# A nanobody against a WYL domain-containing protein

A glutamate sits on one of the target's strands, its negatively charged side chain within reach of the binder's hydrogen-bonding groups. The target is a WYL domain-containing protein from Anaerovibrio sp., possibly just one domain of it, and the binder is a 113-residue nanobody. All structures and binding effects here are model predictions, so experiments might show something different.

Target sequence: HMAEHISMFSGESDWVEIKTSPKMMTTLVDWFGKKFNIVQEDKDNIVIRVKCNLKAVKYWAIQYGPKVELLKPLELRKEIKMEIDRMWRKYKD

Starting nanobody: QVQLQESGGGLVQPGGSLRLSCAASGTTVSKSTMGWYRQAPGKERELVASIFTNGITAYAESVEGRFTISRDNVKNTLYLQMNSLKPEDTAMYYCRDVSRDSWGQGTQVTVSS

This is the structural model for those sequences.
Amino acid sequence: HMAEHISMFSGESDWVEIKTSPKMMTTLVDWFGKKFNIVQEDKDNIVIRVKCNLKAVKYWAIQYGPKVELLKPLELRKEIKMEIDRMWRKYKD
Amino acid sequence: QVQLQESGGGLVQPGGSLRLSCAASGTTVSKSTMGWYRQAPGKERELVASIFTNGITAYAESVEGRFTISRDNVKNTLYLQMNSLKPEDTAMYYCRDVSRDSWGQGTQVTVSS
């Protein structure tokens, strides 16, 4: 579970902000290495900033489900919301 | 009762170094997420660096590569080594036990020629 899955995608890279919990720190290092910066924290939450492939991080965020939340960029956050809505509609009931 | 006492601040020239200390009592630094924060005049308090219970460290972009957070579990003390200081680093620096939301009273760092 190295960063190779994220690095294999071609396409646009940009800075993203991700909200997660301190419990996820080992996972973040496994996927992104030490290339991310911390932006905010509290007892239950941290926000990191990292430059990565946007398509790859979208699939990564969906893979981790409710354990992570992409905050920025807003366009990518909206794409994730749309995918989750489609998934929910397939499983509701 | 958690008590956090910062020390090691002062006046330093650009390019200089300082080491801040935060002595803790009523809490164990290795069992909490610990952080250093700073507040410059007229600005909001901002996160500078964190050390998590598993020992992983993380930094704000503005200090990455210049500052190092560490802890001494025997002395129950948190440290911030600040190298290559810039005038922009001038601020009151606070130690925080993030898990318990407890703050120290701060130590002033002033970087001026």

Numbering runs sequentially along each chain rather than following an antibody scheme. The glutamate is the target's Glu41. The site also takes in the strand around Ile38 and a helix bearing Pro22, Met25, Thr26 and Val29. Each mutant is compared with the parent sequence, meaning the best design up to that point. Mutations are always in the nanobody, mostly in its binding loops, CDR1, CDR2 and CDR3.

## Along the target's strand and adjoining loop

What happens with leucine in place of Ser99, in CDR3? Binding is predicted to diminish sharply. Serine only grazes the target's Lys43, and the mutant has no reliable docked position. A larger, greasy side chain may suit this polar edge poorly, though so faint a contact hardly explains the loss.

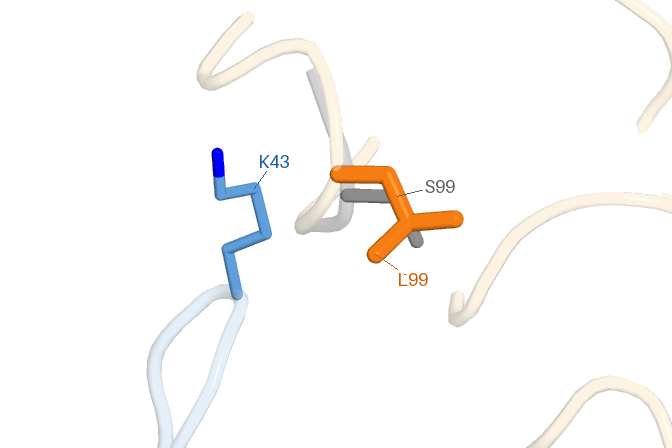
Leucine in place of Ser99, overlaid on the parent pose near target Lys43, with the old side chain gray, the new one orange and the target's residues blue. These views use one predicted model apiece and draw its polar contacts as dashes; a bond that most other predictions lack is treated as absent in the text.

How about threonine in place of Ser99, together with phenylalanine in place of Tyr59 in CDR2? The pair is predicted to boost binding, and this mutant becomes the parent sequence. Residue 59 keeps its backbone hydrogen bonds to the target's Asn37 and Ile38, while threonine, still small and polar, brushes Lys43 as serine did. These unchanged contacts explain neither the gain nor which mutation supplies it.

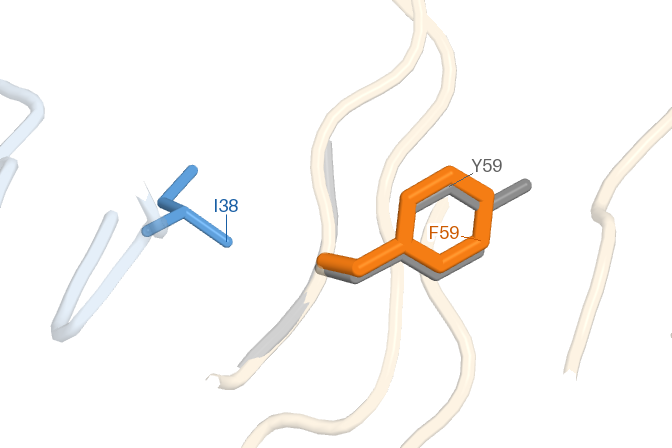
Phenylalanine in place of Tyr59, beside target Ile38.

Can CDR2 take tyrosine in place of Ser50? This is predicted to be severely damaging. Serine hydrogen-bonds to the target's Glu41, whereas the mutant cannot be placed with confidence. Tyrosine also has a hydroxyl, but carries it beyond a bulky ring, probably too far out to make the same bond.

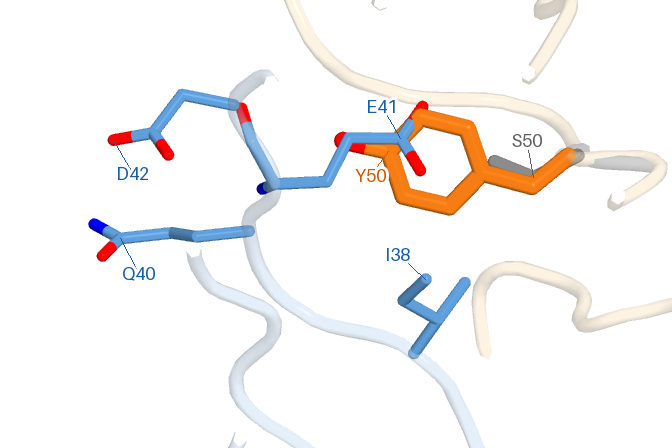
Tyrosine in place of Ser50, overlaid on the parent pose near target Ile38, Gln40, Glu41 and Asp42.

## The helix face and the acidic patch

What comes of valine in place of Ile56 in CDR2, with lysine in place of Val98 in CDR3? A large drop in binding is predicted. In the parent sequence, Ile56 rests on the target's Met25, Thr26 and Val29, and Val98 lies against its Glu41 and Asp42. No dependable complex emerges for the mutant. Valine may fall short of the helix, or lysine may fit badly despite its complementary charge.

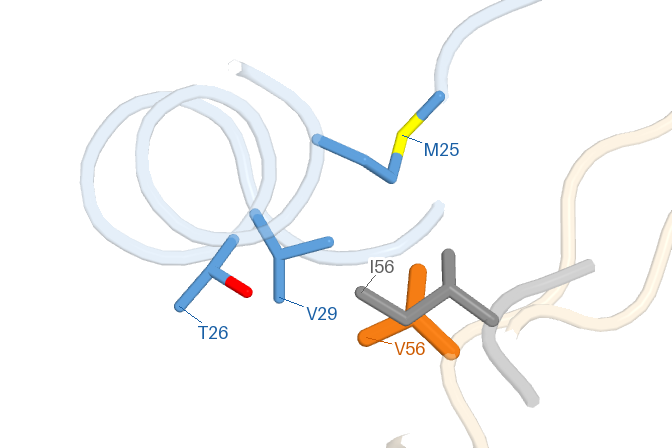
Valine in place of Ile56, with target Met25, Thr26 and Val29.

And tyrosine in place of Ile56, with tryptophan in place of Phe52, also in CDR2? These are predicted to diminish binding greatly. Phe52 nestles among the target's Pro22, Met25, Ile38 and Ile46, a hydrophobic patch between helix and strands, with Ile56 on the helix alongside. The mutant finds no convincing pose. Enlarging both residues may crowd the surface, but neither can be blamed individually.

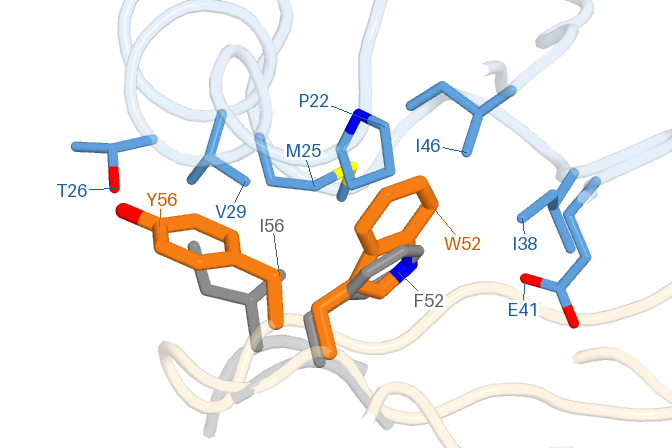
Tryptophan in place of Phe52 and tyrosine in place of Ile56, overlaid on the parent pose near target Pro22, Met25, Val29, Ile38 and Ile46.

## Around the target's Glu41 and Ile38

What does asparagine in place of Thr33 do in CDR1? It is predicted to be advantageous, and joins Phe59 and Thr99 in the parent sequence. Like threonine, it only skims the target's Pro22 and Glu41, but its neighbors adjust. The binder's Tyr37 now hydrogen-bonds to the backbone of Glu41 instead of its side chain, and Phe52 gains contact with that glutamate while Leu47 loses it. The benefit may therefore be indirect, through a better seating of Glu41.

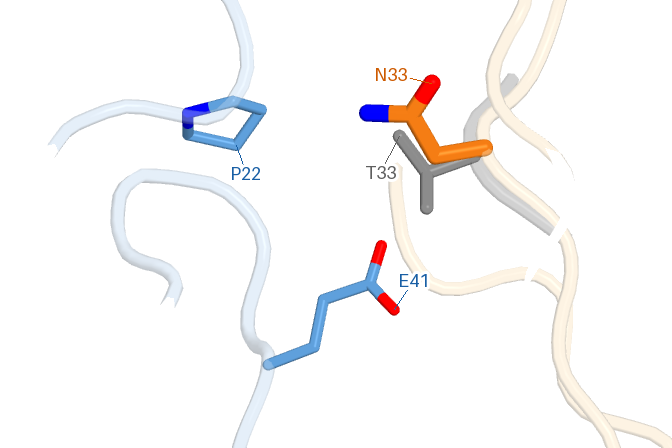
Asparagine in place of Thr33, near target Pro22 and Glu41.

Where does glycine in place of Ser50 lead? The prediction is much weaker binding. Glycine has no hydroxyl to offer the target's Glu41, and the docking becomes uncertain. Taken with the tyrosine mutant, this suggests that the position needs a hydrogen-bond donor on a short side chain.

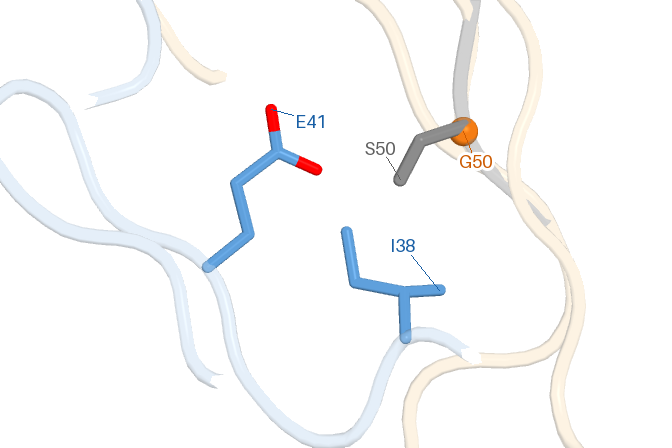
Glycine in place of Ser50, overlaid on the parent pose near target Ile38 and Glu41.

What about serine in place of Asn33, with phenylalanine in place of Ala58 in CDR2? The combination is predicted to be highly damaging. Ala58 sits against the target's Ile38, Asn33 lightly touches its Pro22 and Glu41, and the mutant has no trustworthy arrangement to compare. A ring may not fit where a methyl group meets the strand, although losing asparagine could matter too.

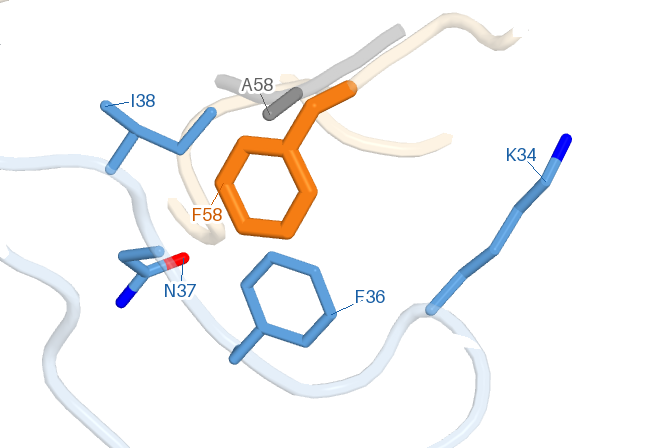
Phenylalanine in place of Ala58, near target Lys34, Phe36, Asn37 and Ile38.

How does the binder fare with histidine in place of Ala58 and tryptophan in place of Phe59? Predicted binding falls steeply. The parent sequence lies close to the strand here, with Ala58 on the target's Ile38 and the backbone of Phe59 bonded to Asn37 and Ile38. The mutant does not settle on the target. Extra bulk at 58 is again a plausible cause, but tryptophan's share is unknown.

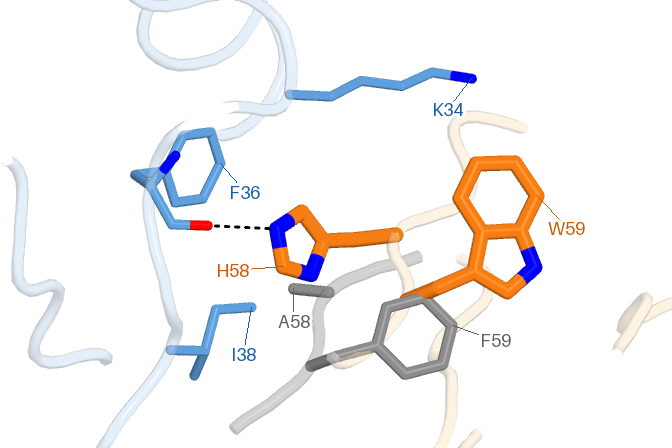
Histidine in place of Ala58 and tryptophan in place of Phe59, near target Lys34, Phe36 and Ile38.

And methionine in place of Phe59 on its own? It is predicted to be tolerated, with no clear gain, so phenylalanine stays. The hydrogen bonds to the target's Asn37 and Ile38 persist. They come from the binder's backbone, which probably explains why the ring is dispensable.

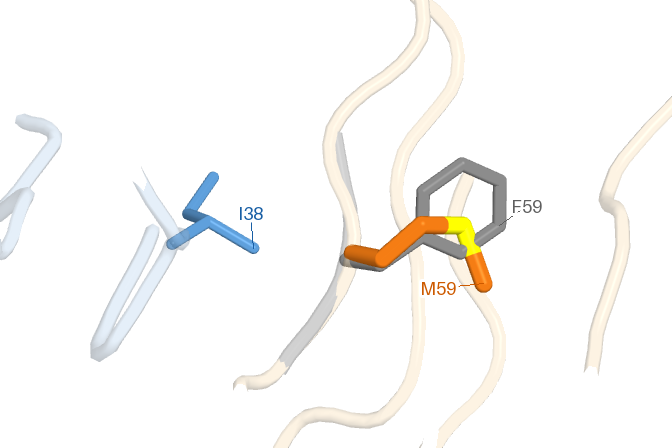
Methionine in place of Phe59, beside target Ile38.

What follows from arginine in place of Asn33? Binding is predicted to diminish. Where asparagine makes only glancing contact, arginine presses on the target's Pro22, forms a salt bridge with Glu41 and hydrogen-bonds to the backbone of Asp42 and Lys43. Yet the binder's Tyr37 loses its bond to the Glu41 backbone, and Phe52 gives up contact with that residue as Leu47 regains it. The new interactions apparently fail to repay the disturbance to their neighbors.

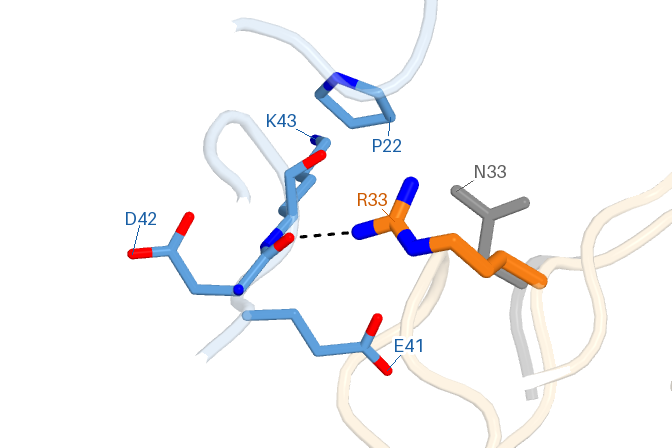
Arginine in place of Asn33, with target Pro22, Glu41, Asp42 and Lys43.

## The binder's loops across helix and strands

What is the effect of lysine in place of Phe52, with asparagine in place of Phe59? Together they are predicted to be very damaging. Phe52's packing in the hydrophobic patch and Phe59's backbone bonds to the strand give way to an ill-defined complex. A charge among nonpolar residues is a likely problem, though this pair cannot establish that.

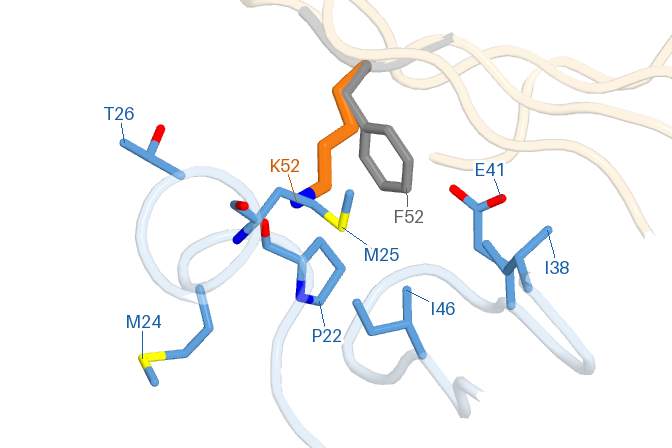
Lysine in place of Phe52, overlaid on the parent pose near target Pro22, Met25, Ile38, Glu41 and Ile46.

How does glycine in place of Asn54 play out in CDR2? It is predicted to diminish binding substantially. Asparagine hydrogen-bonds to Thr26 on the target's helix, and without it no credible pose is found. Glycine removes that polar anchor and may also loosen the loop.

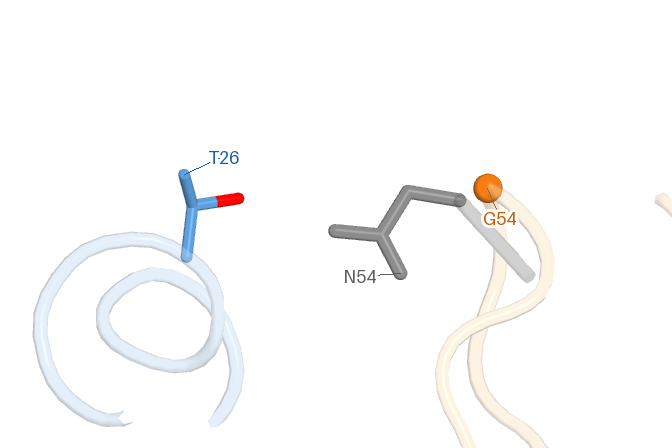
Glycine in place of Asn54, overlaid on the parent pose near target Thr26.

What about asparagine in place of Val98? Predicted binding is essentially unchanged, and valine is retained. Valine lies against the target's Glu41 and Asp42, whereas asparagine touches and hydrogen-bonds to Glu41 but loses Asp42. The added bond may simply offset the lost packing.

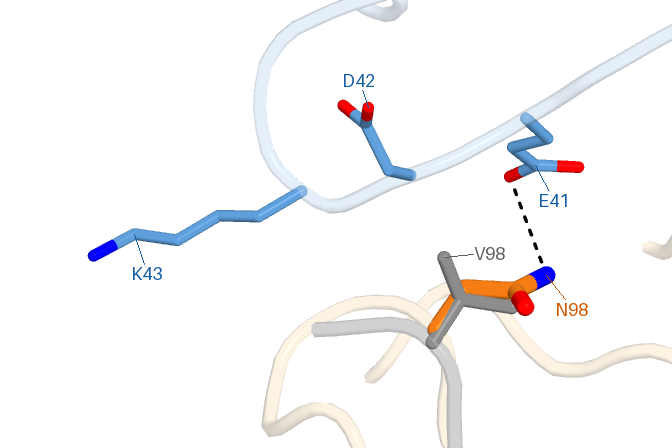
Asparagine in place of Val98, near target Glu41, Asp42 and Lys43.

What happens on returning to tyrosine in place of Phe59? The effect is predicted to be neutral, so the parent sequence stands. The backbone bonds to the target's Asn37 and Ile38 are the same with or without the hydroxyl. This hints that Thr99 supplied the earlier paired gain, although Asn33 has been added since.

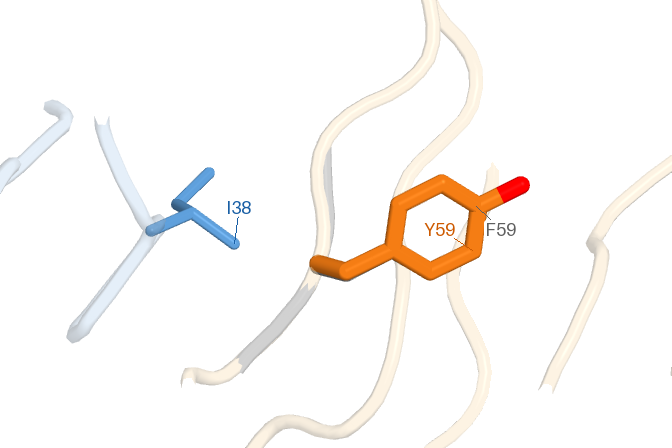
Tyrosine in place of Phe59, beside target Ile38.

And lysine in place of Phe52, this time alone? It is predicted to be severely damaging by itself. The ring's contacts with the target's Pro22, Met25, Ile38, Glu41 and Ile46 are replaced by no reliable interface. Even with Glu41 nearby, burying a charge in this largely hydrophobic patch probably costs too much.

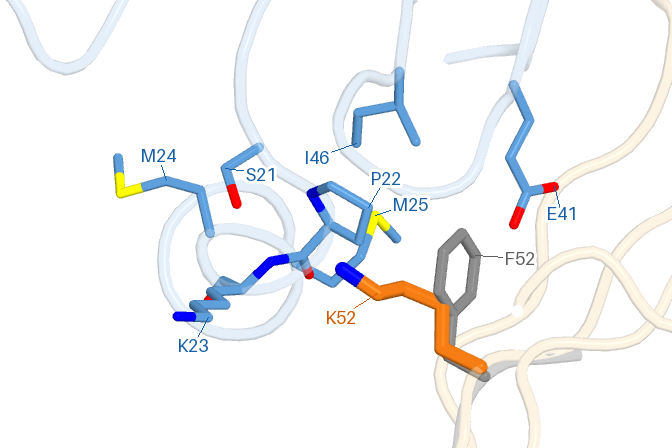
Lysine in place of Phe52, overlaid on the parent pose near target Pro22, Met25, Glu41 and Ile46.

What of tryptophan in place of Phe52, with leucine in place of Phe59? A large loss of binding is predicted. Tryptophan still meets the target's Pro22, Met25, Glu41 and Ile46 but no longer Ile38, while leucine preserves the backbone bonds to the strand. The larger ring may sit less snugly, though leucine could also contribute.

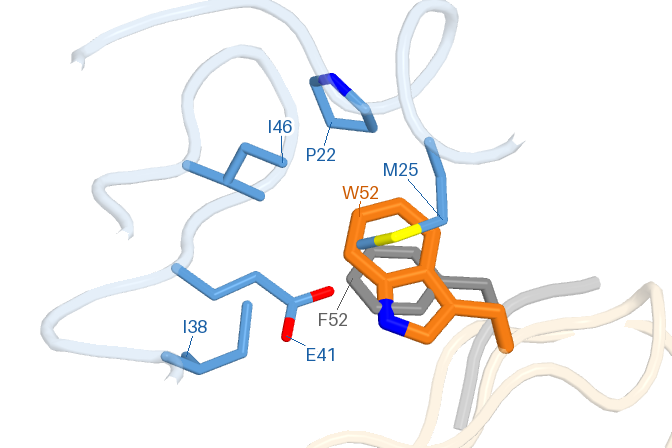
Tryptophan in place of Phe52, among target Pro22, Met25, Ile38, Glu41 and Ile46.

Suppose leucine in place of Phe59 comes instead with phenylalanine in place of Arg96, in CDR3? This mutant is predicted to bind far more weakly. Leucine again keeps the strand bonds. Arg96 hydrogen-bonds to the backbone of the target's Glu41, whereas phenylalanine cannot donate such a bond and makes no lasting contact. That loss is a plausible cause, but leucine is common to both damaging pairs and remains a suspect.

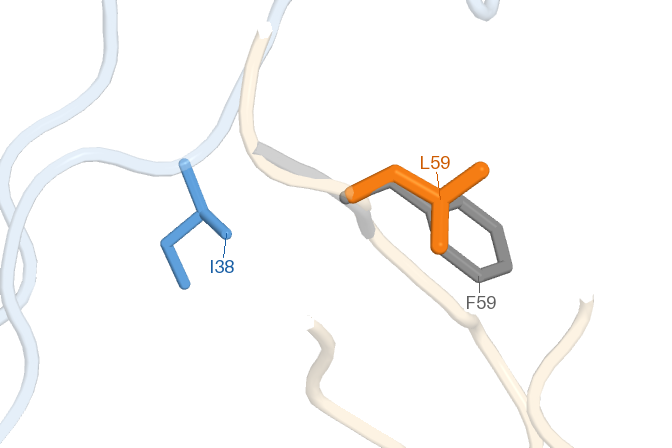
Leucine in place of Phe59, beside target Ile38.

What does glycine in place of Asn33 bring? It is predicted to diminish binding drastically. Asparagine's light contacts with the target's Pro22 and Glu41 seem too slight to explain why the mutant has no stable placement. Considering all the residues tried here, a medium-sized side chain may best support the surrounding interface.

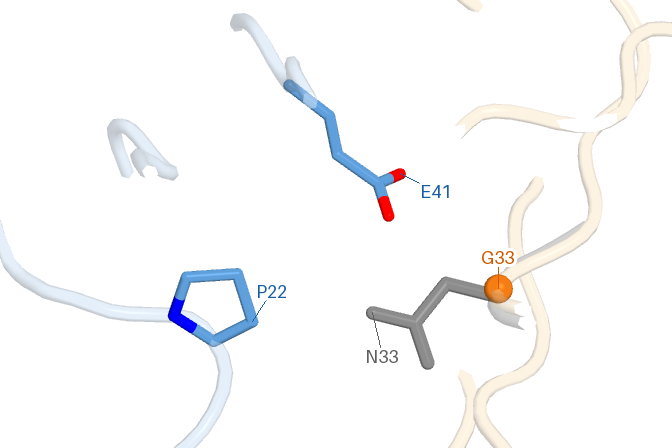
Glycine in place of Asn33, overlaid on the parent pose near target Pro22 and Glu41.

## The whole interface

The best design carries asparagine in place of Thr33, phenylalanine in place of Tyr59 and threonine in place of Ser99. It is predicted to bind far better than the starting nanobody, with moderate confidence in the modelled interface.

Final nanobody: QVQLQESGGGLVQPGGSLRLSCAASGTTVSKSNMGWYRQAPGKERELVASIFTNGITAFAESVEGRFTISRDNVKNTLYLQMNSLKPEDTAMYYCRDVTRDSWGQGTQVTVSS

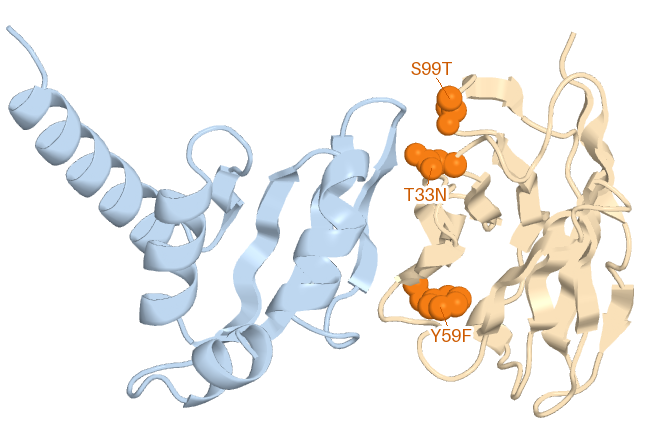
The final complex, with the target pale blue, the binder pale orange and the side chains that differ from the start as orange spheres.

What does this target want from a binder? Around its Glu41, the predictions favor well-placed hydrogen bonds: a short hydroxyl from Ser50 to the side chain, and Tyr37 and Arg96 to the backbone. Asparagine does best at nearby position 33, valine or asparagine serves at 98, and small, polar threonine suits 99.

For the hydrophobic patch and helix, they favor phenylalanine at binder position 52, with Asn54 bonded to the target's Thr26 and Ile56 against its Met25 and Val29. Along the strand, binder position 59 works through its backbone and accepts phenylalanine, tyrosine or methionine. Ala58 and the framework's Leu47 cover the target's Ile38, while the framework's Glu61 forms a salt bridge with its Arg49 and Glu64 hydrogen-bonds to its Asn37. Ile56, Ala58 and Arg96 are changed only in pairs, so the case for keeping them is less certain.

The predictions disfavor glycine at binder positions 33, 50 and 54, tyrosine at 50, lysine at 52 and leucine at 99. They also argue against adding positive charge merely because the site is acidic, since arginine at 33 gains a salt bridge and is still predicted to diminish binding.